# A minibinder at the strands and loops of a DUF1934 protein

The target is a DUF1934 domain-containing protein from Bacillales. Its site consists of strands and loops that mix aromatic, aliphatic and polar side chains.

Target sequence: MSEESIPVHVSMQTQVEQAGEQKRIAVSGYGEVVQKTESTYVTFTEELEDIGDVKTIIKIQSGGLTVLRNGAVSMRQVYTKGEETEGSYETPYAKFQTLAKTEDVKVQWYENSDLLGKLTFVYDLELQGQLAGHYEVEIKIKEEKQ

The binder has 77 residues and meets this site mainly through two helices.

Starting sequence: MSEADEALAELIMSLIDQSADEIRERIRKKVSDPEEQRRKLREALIGLMYDLRYAFGSHKLSPGVKELVEERIDELV

Backbone model:
Amino acid sequence: MSEESIPVHVSMQTQVEQAGEQKRIAVSGYGEVVQKTESTYVTFTEELEDIGDVKTIIKIQSGGLTVLRNGAVSMRQVYTKGEETEGSYETPYAKFQTLAKTEDVKVQWYENSDLLGKLTFVYDLELQGQLAGHYEVEIKIKEEKQ
Amino acid sequence: MSEADEALAELIMSLIDQSADEIRERIRKKVSDPEEQRRKLREALIGLMYDLRYAFGSHKLSPGVKELVEERIDELV
Repeated sequence: MSEESIPVHVSMQTQVEQAGEQKRIAVSGYGEVVQKTESTYVTFTEELEDIGDVKTIIKIQSGGLTVLRNGAVSMRQVYTKGEETEGSYETPYAKFQTLAKTEDVKVQWYENSDLLGKLTFVYDLELQGQLAGHYEVEIKIKEEKQ
Repeated sequence: MSEADEALAELIMSLIDQSADEIRERIRKKVSDPEEQRRKLREALIGLMYDLRYAFGSHKLSPGVKELVEERIDELV
């Protein structure tokens, strides 16, 4: 299998429920996709107003995905359907322990389409043992063509 | 201010409360002047307040949330 990178545009929409309030957040960036034998890597840069740039790597494999972020903030979190997984969230000032309680993870790949893939994951997140919210994330990965 | 904003502010303040002593000690190791220590601690806790926005999926804090958290920060410094 080829391990060539495919240039992409990644759009991520997150529905957040926190203390009874619902919010929608949209982030996008350019990056690449590399498919390997048992995993796929999606890399892109998020340009976050007032926070700065964050480079995001999503490792996708059977059963779940891992999100790694580095930059203005740093985090590492595994999302595995039906499981509780520990992670970390770090800023220049402090480091916090996270816990993701993942309800669902769906990964769809498409052929013969500019929309290469769609990732969906649903979870509750705790920071230092306190409920931060309920999250429903949808990530669309589109091939970047010149 | 909404009930959701109050809950968010409390969560942010709790995380800041948990971090303040460690941040203060890191500053004290590098800075000897007490006035400068307080100024740098305030700057760090304000920075942490903003960086926590990303963790909670909120890129802007309402003025009410910001005011409550800043009042707590001023109590800590």

Nothing here is measured in a lab: the structures and the effect of each swap are computed. Each mutant is built on the running best, initially the starting design, and its swaps carry forward only if it ranks better.

## Helix 1 and neighboring positions on helix 2

How does the binder fare with A4H and Q18S?

Prediction: It ranks worse. Binder H4 keeps alanine's contact with target E21 and adds packing and a backbone hydrogen bond at target Q18. The short binder S18, however, loses a hydrogen bond to target Q128. Either swap could be responsible.

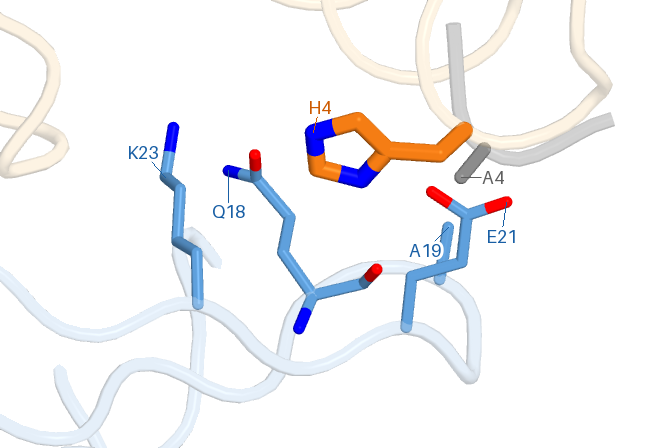
A4H near target Q18 and E21, with the old side chain gray, the new one orange and target residues blue. These views use one predicted model apiece and draw its polar contacts as dashes; the text follows the consensus of the predictions, so the two can differ.

What does S19N do on its own?

Prediction: The mutant ranks worse. Binder S19 only grazes target A94 and F96, whereas asparagine rests against both. Pressing a polar amide onto these nonpolar residues may cost more than the contact returns.

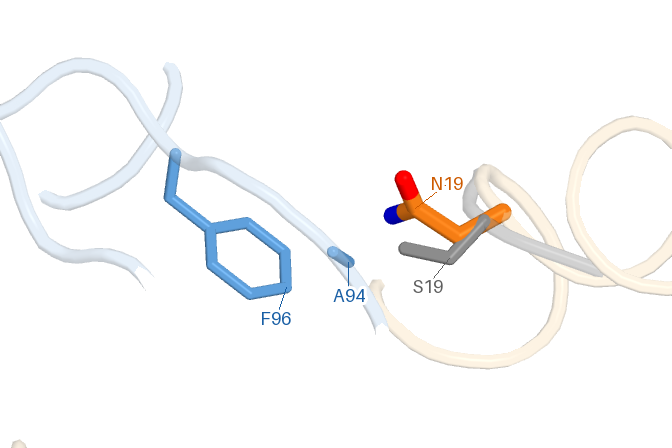
S19N beside target A94 and F96.

What follows from two aromatic swaps, Q18F and A55Y?

Prediction: Together they rank worse. Binder F18 trades the hydrogen bond to target Q128 for packing against F96 and Q128. Binder Y55 reaches target L125 and L127, but its backbone hydrogen bond moves from target Y89 to Y135, and binder F56 leaves target L127. The added bulk may shift helix 2.

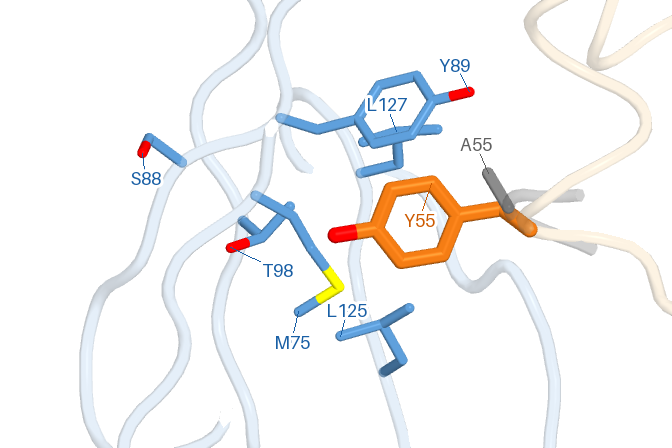
A55Y among target Y89, L125 and L127.

Where do L8I and S19T place the design?

Prediction: It ranks about the same. Fleeting contacts become closer ones, binder I8 with target Q18 and binder T19 with target A94 and F96. Compact threonine seems tolerated in this pairing, but the extra packing brings no net gain.

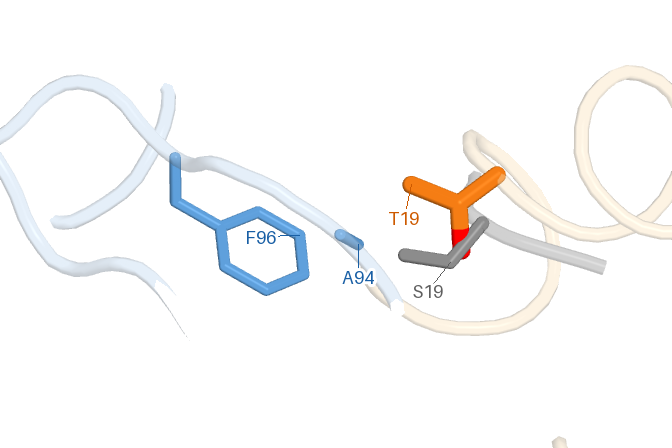
S19T next to target A94 and F96.

How does S19M compare with the running best?

Prediction: Methionine ranks worse. It lies against target A94 and F96, which serine hardly reaches. Since nonpolar methionine and polar asparagine both fall behind, size may matter more than polarity here.

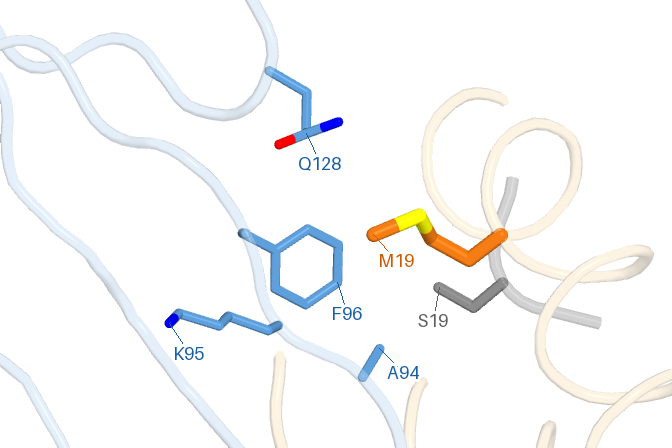
S19M with target A94, K95, F96 and Q128.

What happens with L8G and L52G?

Prediction: This mutant ranks far worse. It cannot be placed reliably on the target, so its contacts are unknown. Previously, binder L52 sits against target F96, while binder L8 only brushes target Q18 and K23. Glycine removes those side chains and tends to destabilize helices, and either effect could contribute.

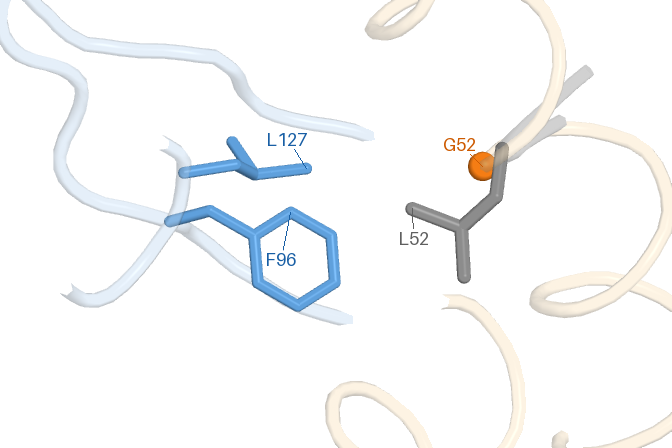
L52G near target F96 and L127.

What is the effect of L8Y with Q18L?

Prediction: The ranking is essentially unchanged. Binder Y8 remains marginal at the interface, and binder L18 leans on target Q128 where glutamine donates or accepts a hydrogen bond. That bond appears replaceable, at least in this mutant.

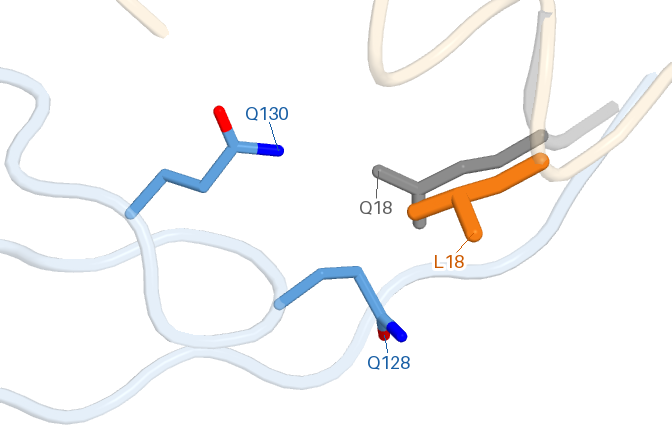
Binder Q18L beside target Q128 and Q130.

How do two tyrosines, S19Y and A44Y, perform?

Prediction: They rank far worse. Unlike serine, binder Y19 packs against target A94, F96 and Q128, with hydrogen bonds to Q128 and the K95 backbone. Binder Y44 still meets target Y93, but binder I23 no longer does. The large rings may disturb the fit around this loop despite the added contacts.

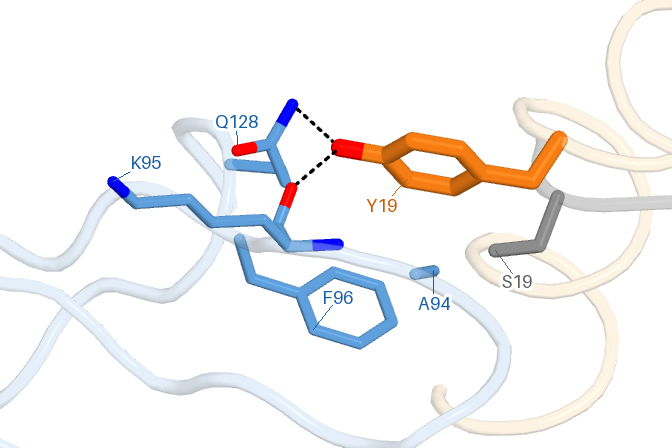
S19Y among target A94, K95, F96 and Q128.

## The central patch, from target V73 to L127

What comes of K29A together with D51L?

Prediction: The pair ranks better, and both swaps enter the running best. Binder L51 keeps aspartate's contacts with target V73 and T91 and its backbone hydrogen bond to Y89, while adding target I51 and Y93. Leucine plausibly suits this largely nonpolar patch, where a carboxylate would have to shed water. Binder position 29 has no lasting target contact either way, so D51L is the likelier cause, though it is not tested alone.

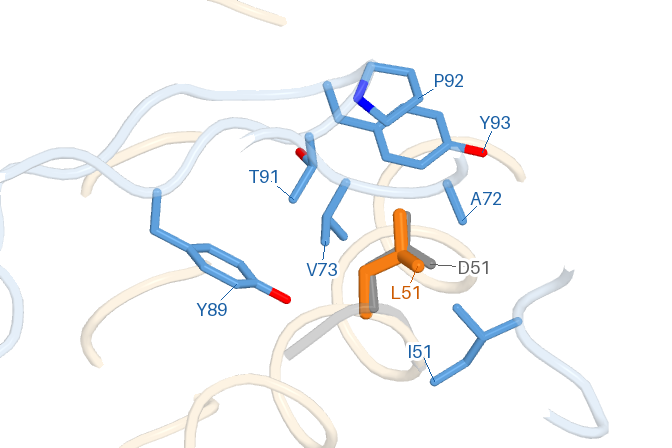
D51L with target I51, V73, Y89, T91 and Y93.

And L51P, at the same position?

Prediction: Proline ranks far worse. The backbone hydrogen bond to target Y89 survives, but leucine's contacts with target I51 and Y93 disappear. Proline also lacks the amide hydrogen that helical bonding uses, so it may distort helix 2.

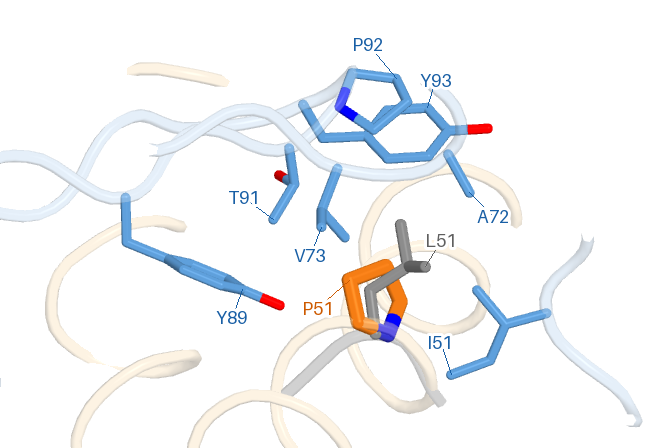
L51P near target I51, V73, T91 and Y93.

How does the design respond to L15F and I23A?

Prediction: It drops to a far worse rank. Binder F15 keeps target L127 and gains Q130, but loses F96 and Q128. Binder A23 scarcely reaches target Y93, against which isoleucine packs. Helix 1 seems to settle differently, and the effects of the two swaps cannot be separated.

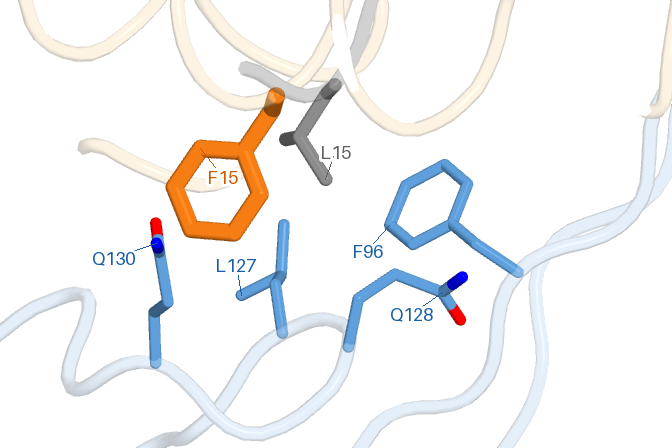
L15F among target F96, L127, Q128 and Q130.

What does F56I do at the end of helix 2?

Prediction: It ranks better and becomes the running best. Binder I56 gives up phenylalanine's packing against target L127 and A132, keeps a backbone hydrogen bond to target Q18, and adds one to Y135. The smaller side chain may let the backbone sit more favorably.

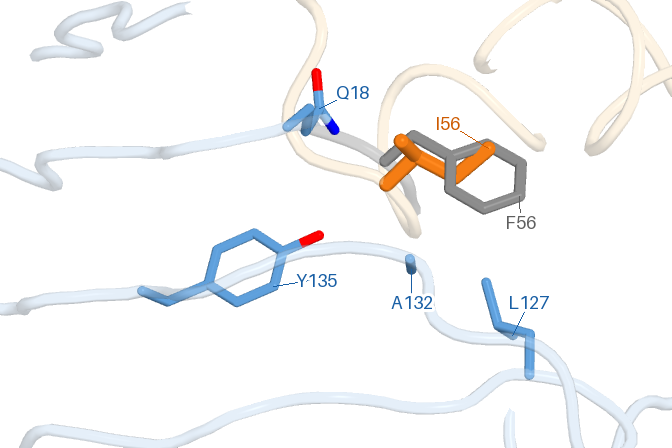
F56I with target Q18, L127, A132 and Y135.

## The binder's N-terminus and the target's Y93 loop

Where does A4S combined with S19N land?

Prediction: The combination ranks far worse. Binder A4 packs against target A19 and E21, whereas serine hydrogen-bonds to target E21 and the Q18 backbone. Binder N19 only skims target A94 and K95, and hydrogen bonds to target Q128 and K23 vanish elsewhere. The earlier S19N result makes that swap a suspect, without clearing A4S.

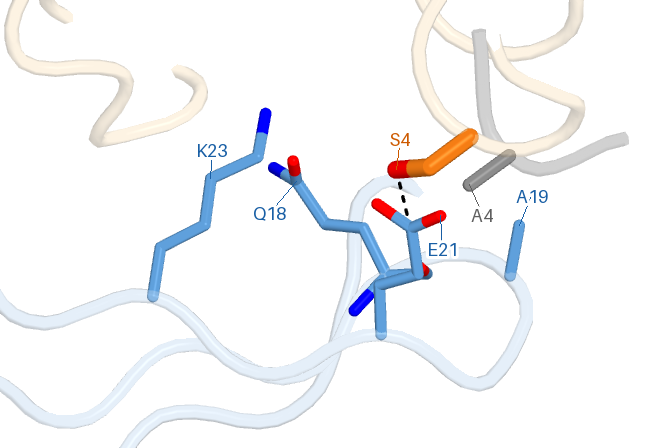
A4S near target Q18, A19 and E21.

What about A44S alone?

Prediction: It ranks about level with the running best. Serine touches target Y93 just as alanine does, suggesting that either small side chain fits.

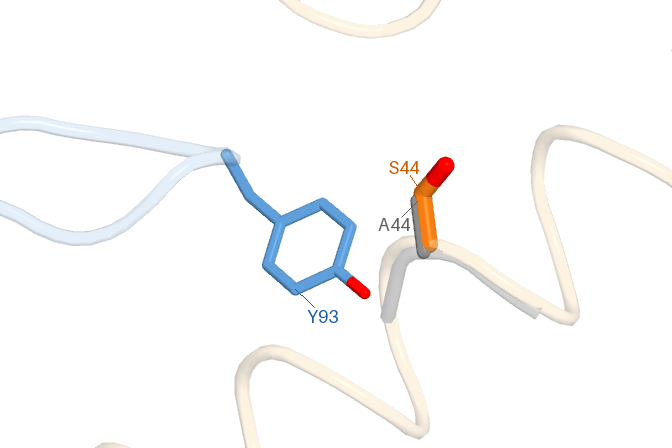
A44S beside target Y93.

## Helix 2 and the loop beyond it

How do the binder swaps L48V and H59S turn out?

Prediction: The rank hardly moves. Binder V48 retains target Y93 and F96 but loses T91 and A94, and binder S59 nearly loses histidine's contact with target I25. The contacts with the two aromatic rings may be the ones that count.

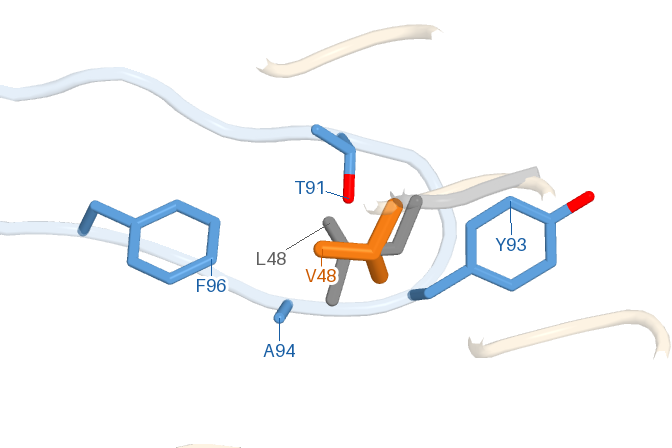
Binder L48V with target T91, Y93, A94 and F96.

What results from L8A and G57D?

Prediction: This mutant ranks better, so both swaps are kept. Binder G57 makes only glancing contacts, whereas D57 lies against target K23 and I25 and forms a salt bridge with K23. That charge pairing is a plausible cause. Binder position 8 has no persistent contact before or after, but the nearby N-terminus gains hydrogen bonds to target E21, so L8A may contribute too.

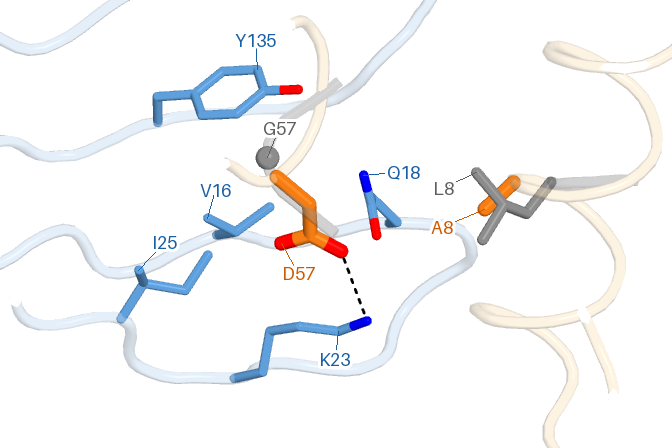
G57D and L8A with target V16, Q18, K23, I25 and Y135.

## The whole interface

The overall best design carries L8A, K29A, D51L, F56I and G57D. It ranks far better than the start, and its interface is predicted with confidence.

Final sequence: MSEADEAAAELIMSLIDQSADEIRERIRAKVSDPEEQRRKLREALIGLMYLLRYAIDSHKLSPGVKELVEERIDELV

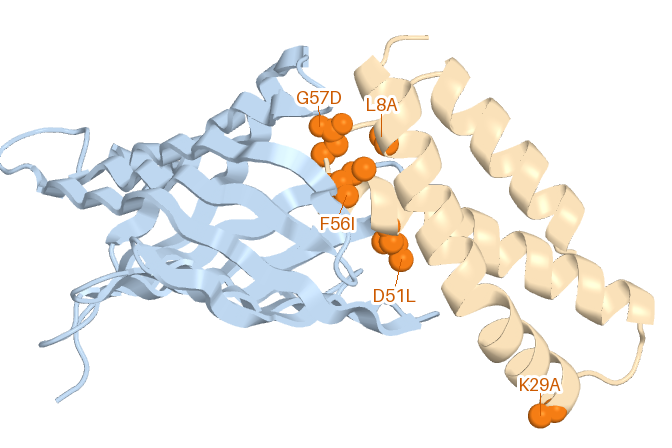
The final complex, with the target pale blue, the binder pale orange and side chains that differ from the start as orange spheres.

The predictions favor a nonpolar center. Binder L15, L48 and L52 cover target F96, binder I23 and A44 meet target Y93, and binder L51 spans target I51, V73, T91 and Y93. Binder Y54, never varied, combines packing with hydrogen bonds to target E46 and R69. Serine is tolerated at binder position 44, as is valine at 48 alongside H59S.

Where helix 2 ends, they favor alanine at binder position 55 and isoleucine at 56, whose backbones bond to target Y89 and Y135. An aspartate follows at 57, facing target K23. The support for binder L51 and D57 comes from paired swaps.

They also favor keeping binder position 19 small, as serine or perhaps threonine, and avoiding proline at 51. Paired swaps further caution against glycine within the helices, trimming binder I23, and aromatic rings at binder positions 15, 44 and 55. On this target, side chains of matching size and chemistry appear to do more for predicted binding than added contact alone.